The target is an acyl-CoA thioester hydrolase, an enzyme that cleaves acyl-CoA into a free acid and coenzyme A. The binder is an 89-residue minibinder.

Target sequence: MDHHNRHVYECQLRWGDMDALGHVNNGRYVDYLQDARVEFIFATASKAGVDTLETGLVVSRYEVQYRAPLHYRPEPVRIELWISEIKAASFTIDYEIVDLEPERRVYVQARSRLVPFDFDANRLRRITPAERAVLDGLVGA

Starting binder: MLAAVRRSFRDNGALVEMDAADPNLVRGTERARNRTSGKRYFTRIIARQDGDDLQVVVEIIYLGEFSPEERAAAREEAAEFRRRVFANL

The two are predicted to dock like this:
Amino acid sequence: MDHHNRHVYECQLRWGDMDALGHVNNGRYVDYLQDARVEFIFATASKAGVDTLETGLVVSRYEVQYRAPLHYRPEPVRIELWISEIKAASFTIDYEIVDLEPERRVYVQARSRLVPFDFDANRLRRITPAERAVLDGLVGA
Amino acid sequence: MLAAVRRSFRDNGALVEMDAADPNLVRGTERARNRTSGKRYFTRIIARQDGDDLQVVVEIIYLGEFSPEERAAAREEAAEFRRRVFANL
Repeated sequence: MDHHNRHVYECQLRWGDMDALGHVNNGRYVDYLQDARVEFIFATASKAGVDTLETGLVVSRYEVQYRAPLHYRPEPVRIELWISEIKAASFTIDYEIVDLEPERRVYVQARSRLVPFDFDANRLRRITPAERAVLDGLVGA
Repeated sequence: MLAAVRRSFRDNGALVEMDAADPNLVRGTERARNRTSGKRYFTRIIARQDGDDLQVVVEIIYLGEFSPEERAAAREEAAEFRRRVFANL
């Protein structure tokens, strides 16, 4: 399957996130994925002028596969992310943490399901038509 | 108290994130930019309710390399963001 319509986040590794073996602690990858997700939402919502996606989201599901250990280095690691599924009240972001050179090496593959939040009603809410249109444009693989 | 905090995050233009598995924790992330260099970063407040107390951590997520001066300015902005969020709580 061809990779397409993937957003790219260049992730700085944090020295304090390494375990005793010099690899990123498995629990810390979720923090890196969160940073990428926030940047993705800000970048996309701003372009579309649909600010409601920027207001509140609940993570209802995470899936993480650890494929290879990532050693500390000063150079950033690449995180690719895209929308993989949109339902009436949720959408799914897929992620890969990778290096491209000398060849593609995948460290982590992940998915998160996100549900919009209604602050006035203090509850989960459905995706609006305007939000759906933005998310449709971000579907990738 | 967390409901008031997450409304304040929203009112201050922050992206609010919650986890279904961790109901006592809320995160608010504000986009920011160094006024001189134009470099982008995020300021995140992590608030966790512990009984009647609220624990607050402030993080800065730099998008690229920042000089010591740029990092100092980001810390000042982060402190200002924290003050705005909690001003009326």

The site on the target includes a helix bearing Gln34, Asp35, Arg37, Val38, Glu39 and Phe42, an exposed strand edge from Gly56 to Val59, and a patch formed by Phe117, Phe119 and Asp120. The binder's first strand pairs with that edge, its sheet covers the helix, and its first helix lies against the patch.

All structures and binding changes here are predicted, not measured. Each design is compared with the template, the best design so far. Edited positions always belong to the binder.

## Design 1: positions 31 and 61

What happens with leucine in place of Arg31 and aspartate in place of Ile61?

Result: The pair is predicted to be neutral. Leu31 still rests on the target's Phe42 but gives up the salt bridge to its Glu54. Asp61 replaces packing against the target's Asp35 with a nearby like charge. Both changes look costly, so the contacts do not explain the tolerance. The template stays.

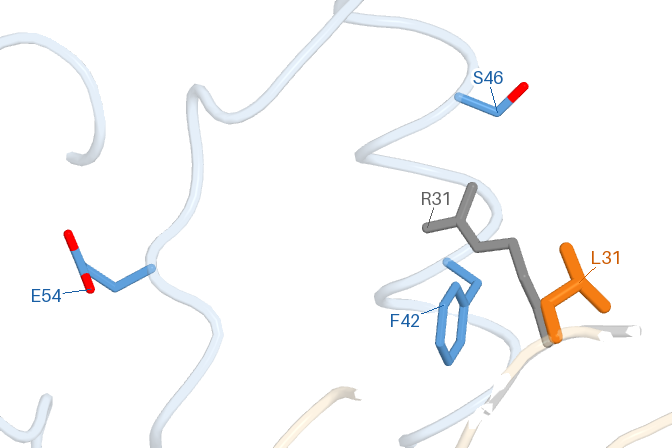
Leucine in place of Arg31 (old side chain gray, new orange), with target Phe42, Ser46 and Glu54 in blue. The close-ups each come from a single predicted structure, whose polar contacts are dashed; the discussion ignores those that don't recur across predictions.

## Design 2: positions 10 and 63

How does the binder fare with alanine in place of Arg10 and phenylalanine in place of Leu63?

Result: Binding is predicted to weaken greatly, and the binder cannot be placed reliably. In the template, helix residue Arg10 lies against target Thr55 and Phe119 and forms a salt bridge with Asp120, while loop residue Leu63 touches target Tyr9. Alanine is too short to do arginine's work, though the bulkier Phe63 may also contribute.

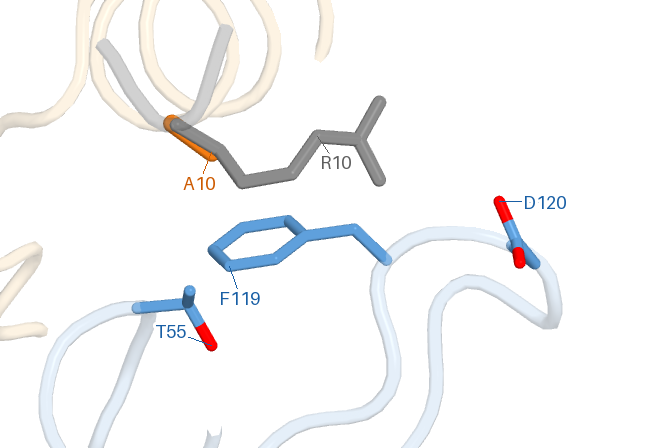
Alanine in place of Arg10, with target Thr55, Phe119 and Asp120.

## Design 3: positions 3 and 19

What about serine in place of Ala3 and valine in place of Asp19?

Result: These edits are predicted to be deleterious. Before and after, position 3 only grazes target Asn122, and position 19 only brushes target Val58 and Val59. The contacts offer no explanation.

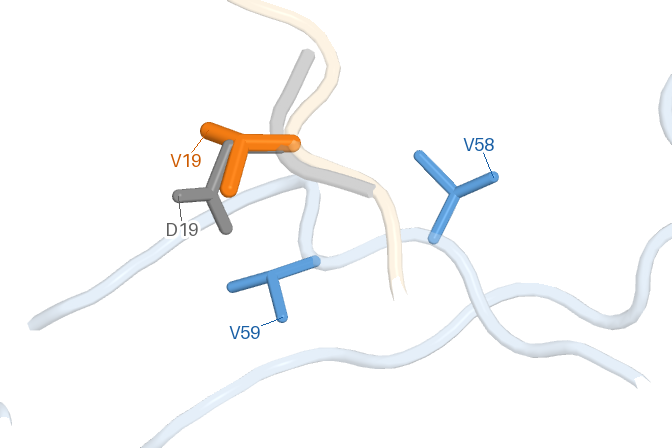
Valine in place of Asp19, with target Val58 and Val59.

## Design 4: positions 31 and 50

What follows from proline in place of Arg31 and glutamate in place of Asp50?

Result: Predicted binding is essentially unchanged, and the template stays. Like leucine, proline in this second-strand position keeps contact with target Phe42 without the bridge to Glu54, suggesting that the bridge is dispensable. Position 50 has no lasting target contact in either form.

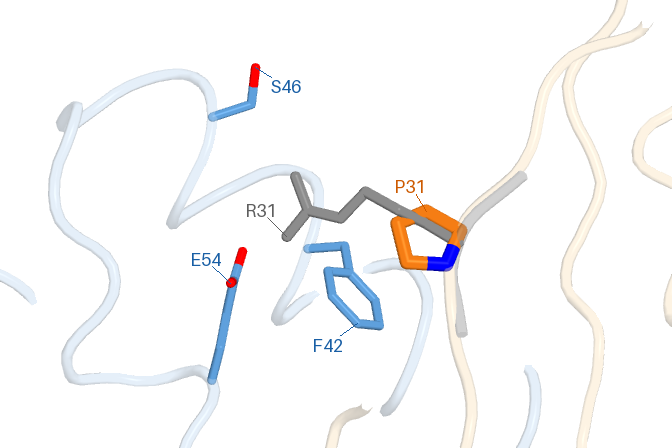
Proline in place of Arg31, with target Phe42, Ser46 and Glu54.

## Design 5: positions 16 and 30

How does the design respond to leucine in place of Val16 and arginine in place of Glu30?

Result: The pair is predicted to weaken binding. Leu16 preserves the first strand's backbone hydrogen bonds to target Thr55 and Leu57 and still touches Phe119, but trades packing on Thr55 for Phe117. Arg30 just reaches target Phe42. Neither change clearly accounts for the decline.

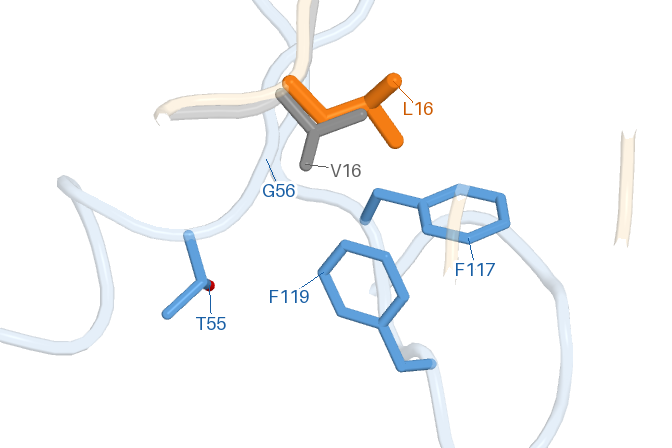
Leucine in place of Val16, with target Thr55, Gly56, Phe117 and Phe119.

## Design 6: positions 16 and 40

What comes of alanine in place of Val16 and lysine in place of Arg40?

Result: The prediction is strongly deleterious, with no dependable binding arrangement. Val16 normally nestles against target Thr55 and Phe119, and Arg40 forms a salt bridge with target Glu39. Alanine may leave a hydrophobic gap, and lysine, though still positive, has less reach.

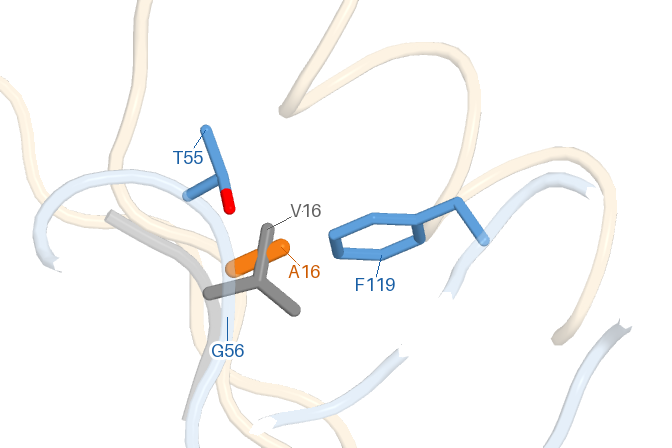
Alanine in place of Val16, overlaid on the template's pose, with target Thr55, Gly56 and Phe119.

## Design 7: positions 7 and 42

What is the effect of phenylalanine in place of Arg7 and tyrosine in place of the binder's Phe42?

Result: A large loss of binding is predicted, and the binder's position becomes uncertain. Arg7 only skims target Phe119, whereas the binder's Phe42 sits against Val38, Glu39 and Phe42 of the target helix. A hydroxyl may be hard to bury there, although the edits are not tested separately.

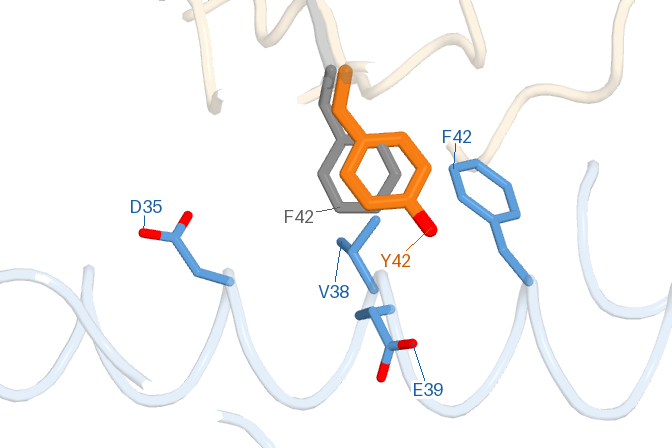
Tyrosine in place of binder Phe42, with target Asp35, Val38, Glu39 and Phe42.

## Design 8: positions 31 and 59

What happens with proline in place of Arg31 and arginine in place of Glu59?

Result: The pair is predicted to be beneficial and becomes the template. Pro31 again keeps target Phe42 and loses Glu54. On the fourth strand, Glu59 has no stable contact, but Arg59 forms a salt bridge with target Asp35, despite the like charge of target Arg14 nearby. Since Pro31 appears in the neutral design 4, Arg59 is the likelier source of the gain.

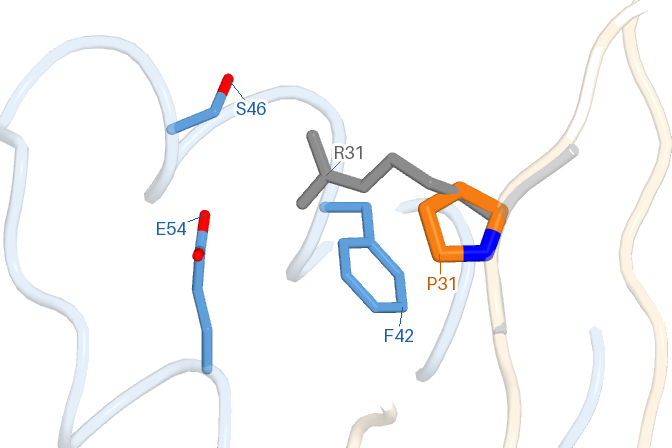
Proline in place of Arg31, with target Phe42, Ser46 and Glu54.

## Design 9: positions 56 and 82

What about proline in place of Val56 and alanine in place of Arg82?

Result: These edits are predicted to strengthen binding, and both enter the template. Neither position holds a target contact before or after. Elsewhere, binder Arg59 now packs against target Arg14, and the backbones of binder Ile60 and Gly64 hydrogen-bond to target Arg14 and Gln12, respectively. The edits may act indirectly, adjusting how the fourth strand sits.

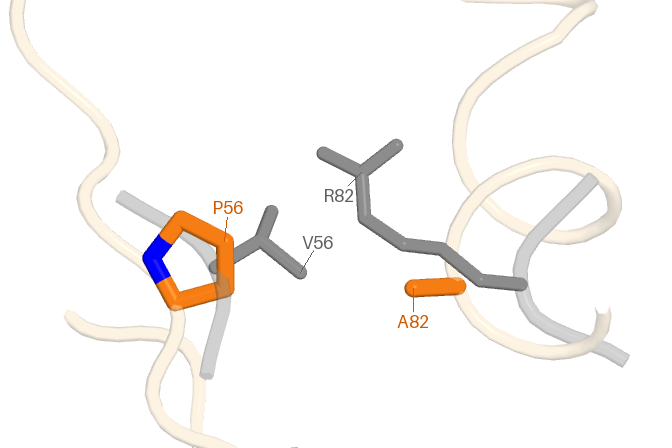
Proline in place of Val56 and alanine in place of Arg82, with no target residue close enough to draw.

## Design 10: positions 1 and 45

How does the binder fare with leucine in place of Met1 and valine in place of Ile45?

Result: Weaker binding is predicted. Both positions remain off the interface, yet the newly gained contacts with target Arg14 and Gln12 disappear. Even conservative edits may shift the sheet.

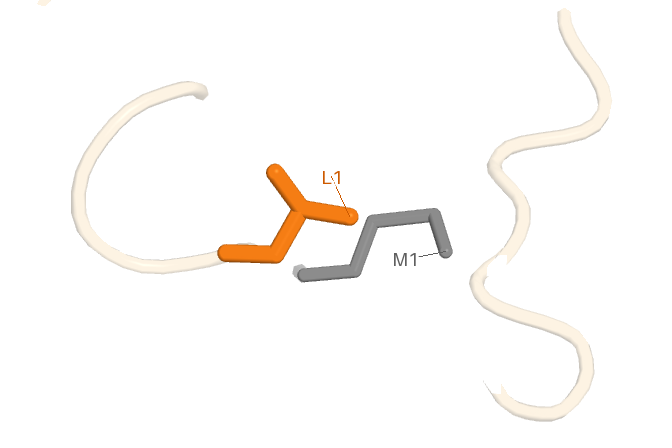
Leucine in place of Met1, with no target residue close enough to draw.

## Design 11: positions 26 and 65

What follows from alanine in place of Val26 and proline in place of Glu65?

Result: The pair is predicted to be highly deleterious. Position 26 has no regular target contact, and position 65 loses only a glancing one with target Gln12. However, binder Arg27 loses its hydrogen bond to target Gln34, and binder Arg59 and Ile60 lose their hold on Arg14. A smaller strand residue or a stiffer loop could disturb these neighbors.

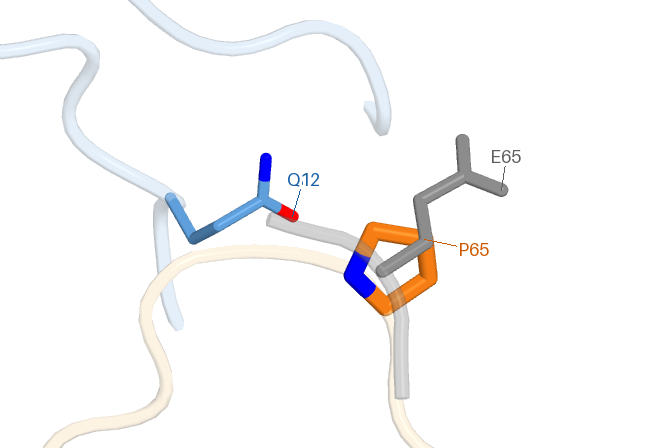
Proline in place of Glu65, with target Gln12.

## Design 12: positions 14 and 40

What comes of phenylalanine in place of Ala14 and histidine in place of Arg40?

Result: Predicted binding falls sharply. Phe14 remains at the fringe, near target Glu54. His40, shorter and mostly uncharged, loses the salt bridge to target Glu39. Binder Glu17 and Arg59 also let go of target Gln34 and Asp35, respectively, so the damage appears to spread along the helix.

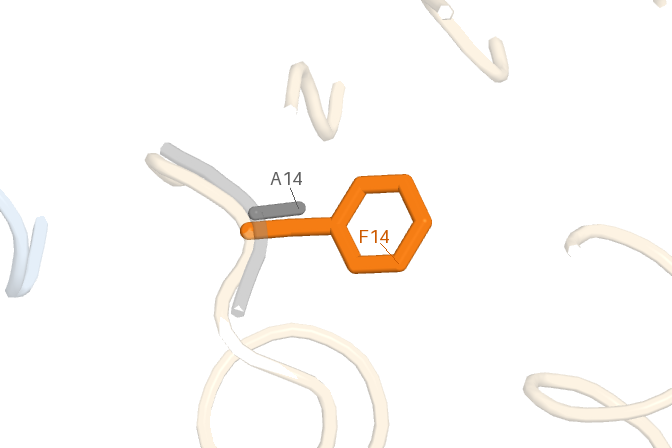
Phenylalanine in place of Ala14, with no target residue close enough to draw.

## Design 13: positions 18 and 62

What is the effect of glutamine in place of Met18 and phenylalanine in place of Tyr62?

Result: The edits are predicted to weaken binding substantially. Gln18 retains the backbone bonds to target Leu57 and Val59, but leaves Val58 and Phe117 for Phe119, and binder Val16 loses its backbone bond to Thr55. A polar amide probably suits this greasy surface poorly. Position 62 stays in faint contact with target Gln12, though binder Gly64 loses its bond there.

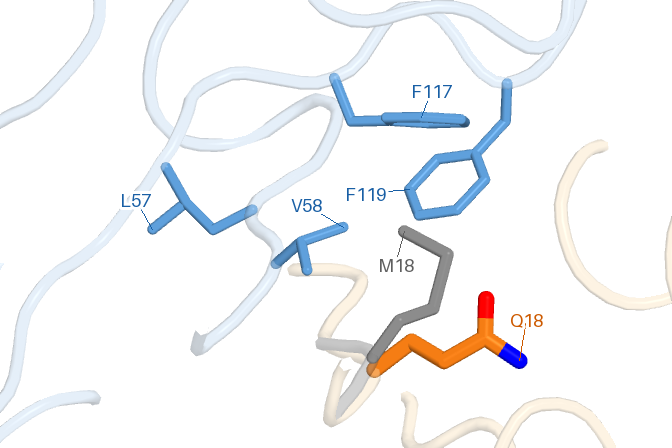
Glutamine in place of Met18, with target Leu57, Val58, Phe117 and Phe119.

## Design 14: positions 31 and 59

What happens with arginine in place of Pro31 and glutamate in place of Arg59?

Result: This return to the starting residues is predicted to be strongly deleterious. Arg31 recovers its bridge to target Glu54, but Glu59 engages neither Asp35 nor Arg14, and the nearby backbone bonds to Arg14 and Gln12 vanish. The bridge to Asp35 seems the more valuable one.

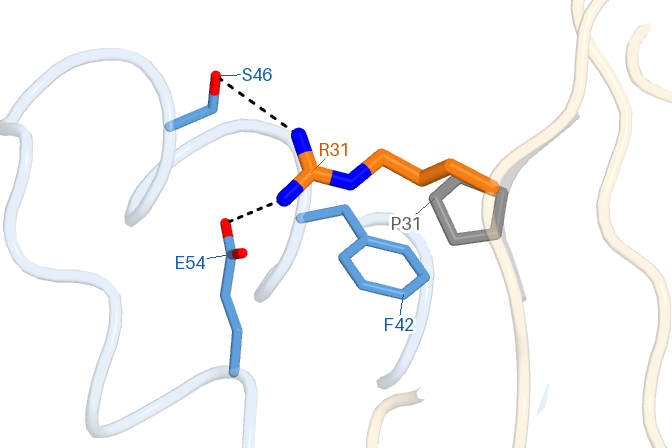
Arginine in place of Pro31, with target Phe42, Ser46 and Glu54.

## Design 15: positions 59 and 61

What about glutamate in place of Arg59 and threonine in place of Ile61?

Result: Much weaker binding is predicted. Glu59 again loses target Asp35 and Arg14, and the same backbone bonds disappear. Thr61 no longer covers Asp35 and merely brushes target Tyr9. The edit shared with design 14 strengthens the case for arginine at 59.

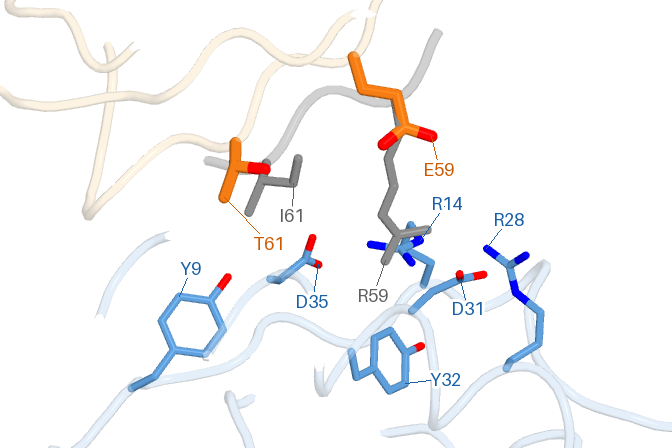
Glutamate in place of Arg59 and threonine in place of Ile61, with target residues including Tyr9, Arg14 and Asp35.

## Design 16: positions 6 and 44

How does the design respond to proline in place of Arg6 and lysine in place of Arg44?

Result: The pair is predicted to be deleterious. Pro6 keeps target Phe119 but loses Phe117 and the hydrogen bond to Asn122, and proline can distort a helix. Lys44 preserves the salt bridge to target Asp35 and hydrogen-bonds to Gln34 instead of packing on it, displacing bonds from binder Glu17 and Arg27. Either edit could contribute.

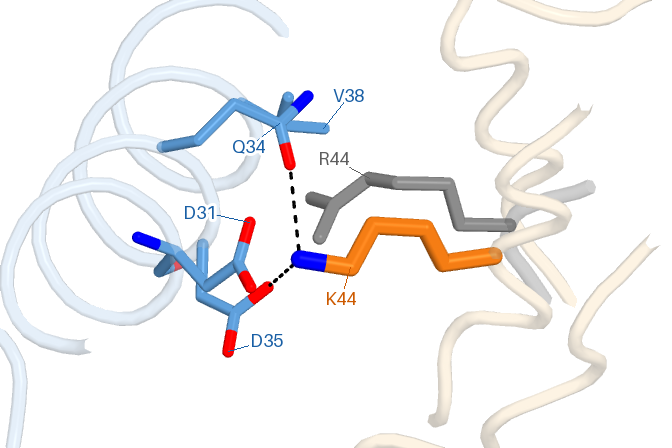
Lysine in place of Arg44, with target Asp31, Gln34, Asp35 and Val38.

## Design 17: positions 27 and 44

What follows from leucine in place of Arg27 and glycine in place of Arg44?

Result: Binding is predicted to suffer badly, and no trustworthy complex emerges. In the template, both arginines engage target Gln34, and Arg44 also pairs with Asp35. Neither replacement offers side-chain hydrogen bonds or charge, and glycine may also loosen the sheet.

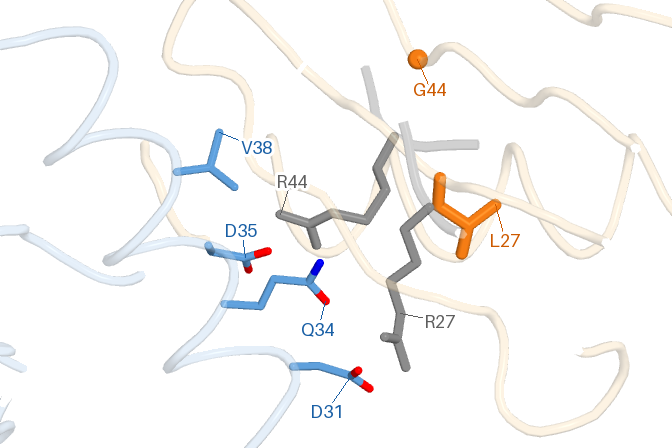
Leucine in place of Arg27 and glycine in place of Arg44, overlaid on the template's pose, with target Asp31, Gln34, Asp35 and Val38.

## Design 18: positions 10 and 16

What comes of methionine in place of Arg10 and leucine in place of Val16?

Result: A severe drop in binding is predicted. Both new residues still touch target Phe119, but uncharged Met10 cannot pair with Asp120, and Leu16 loses the backbone bond to Thr55. Binder Arg6 also slips off target Phe117. The lost charge and frayed strand pairing may both matter.

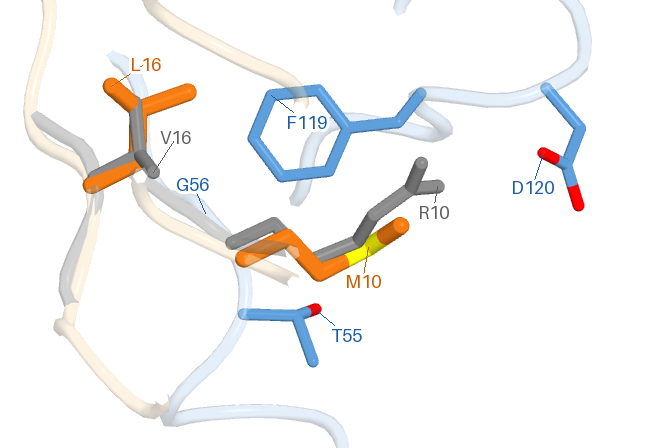
Methionine in place of Arg10 and leucine in place of Val16, with target Thr55, Gly56, Phe119 and Asp120.

## Design 19: positions 16 and 57

What is the effect of methionine in place of Val16 and serine in place of Val57?

Result: The pair is predicted to strengthen binding and becomes the template. Met16 keeps both backbone bonds and extends its packing from target Phe119 to Gly56 and Phe117. Its flexible, unbranched chain may fit where leucine's fork and alanine's stub do not. Position 57 stays off the interface, but an indirect contribution from serine cannot be excluded.

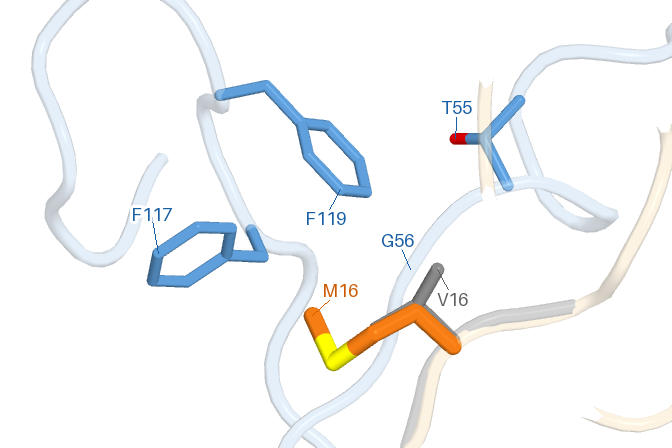
Methionine in place of Val16, with target Thr55, Gly56, Phe117 and Phe119.

## The resulting binder

Design 19 is the best overall and is predicted to bind far better than the start, with a confidently modelled interface. It carries Met16, Pro31, Pro56, Ser57, Arg59 and Ala82.

Final sequence: MLAAVRRSFRDNGALMEMDAADPNLVRGTEPARNRTSGKRYFTRIIARQDGDDLQPSVRIIYLGEFSPEERAAAREEAAEFARRVFANL

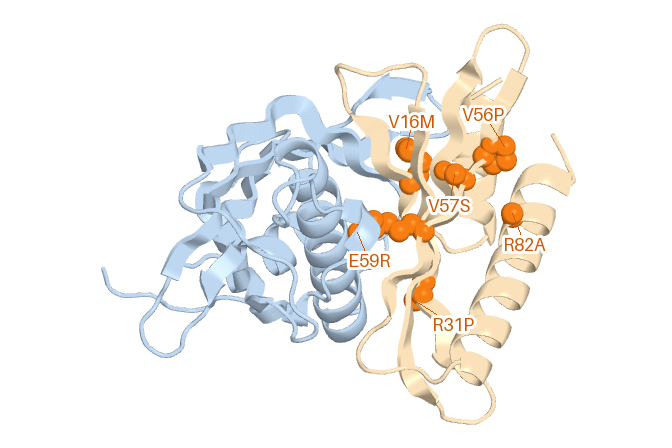
The final complex, with the target pale blue, the binder pale orange and the side chains that differ from the start as orange spheres.

## What this target wants

The predictions favor a binder strand whose backbone, at positions 16, 18 and 20, pairs with target Thr55, Leu57 and Val59. Flexible hydrophobic side chains suit this strand, with methionines at 16 and 18 covering target Val58, Phe117 and Phe119. Arginines at 6 and 10 lie over those rings and reach target Asn122 and Asp120.

On the target helix, the predictions favor binder Leu15 and Phe42 against the hydrophobic face, Glu17 and Arg27 at target Gln34, and arginines at 44 and 59 toward Asp35. Position 31 needs no charge, while Pro56 and Ala82 together accompany extra contacts with target Arg14 and Gln12.

Because edits come in pairs, blame is tentative, but the predictions discourage removing the arginines at 6, 10, 27, 40, 44 or 59. They also disfavor alanine or leucine at 16, glutamine at 18 and tyrosine at 42, and they show that edits away from the interface are not automatically safe.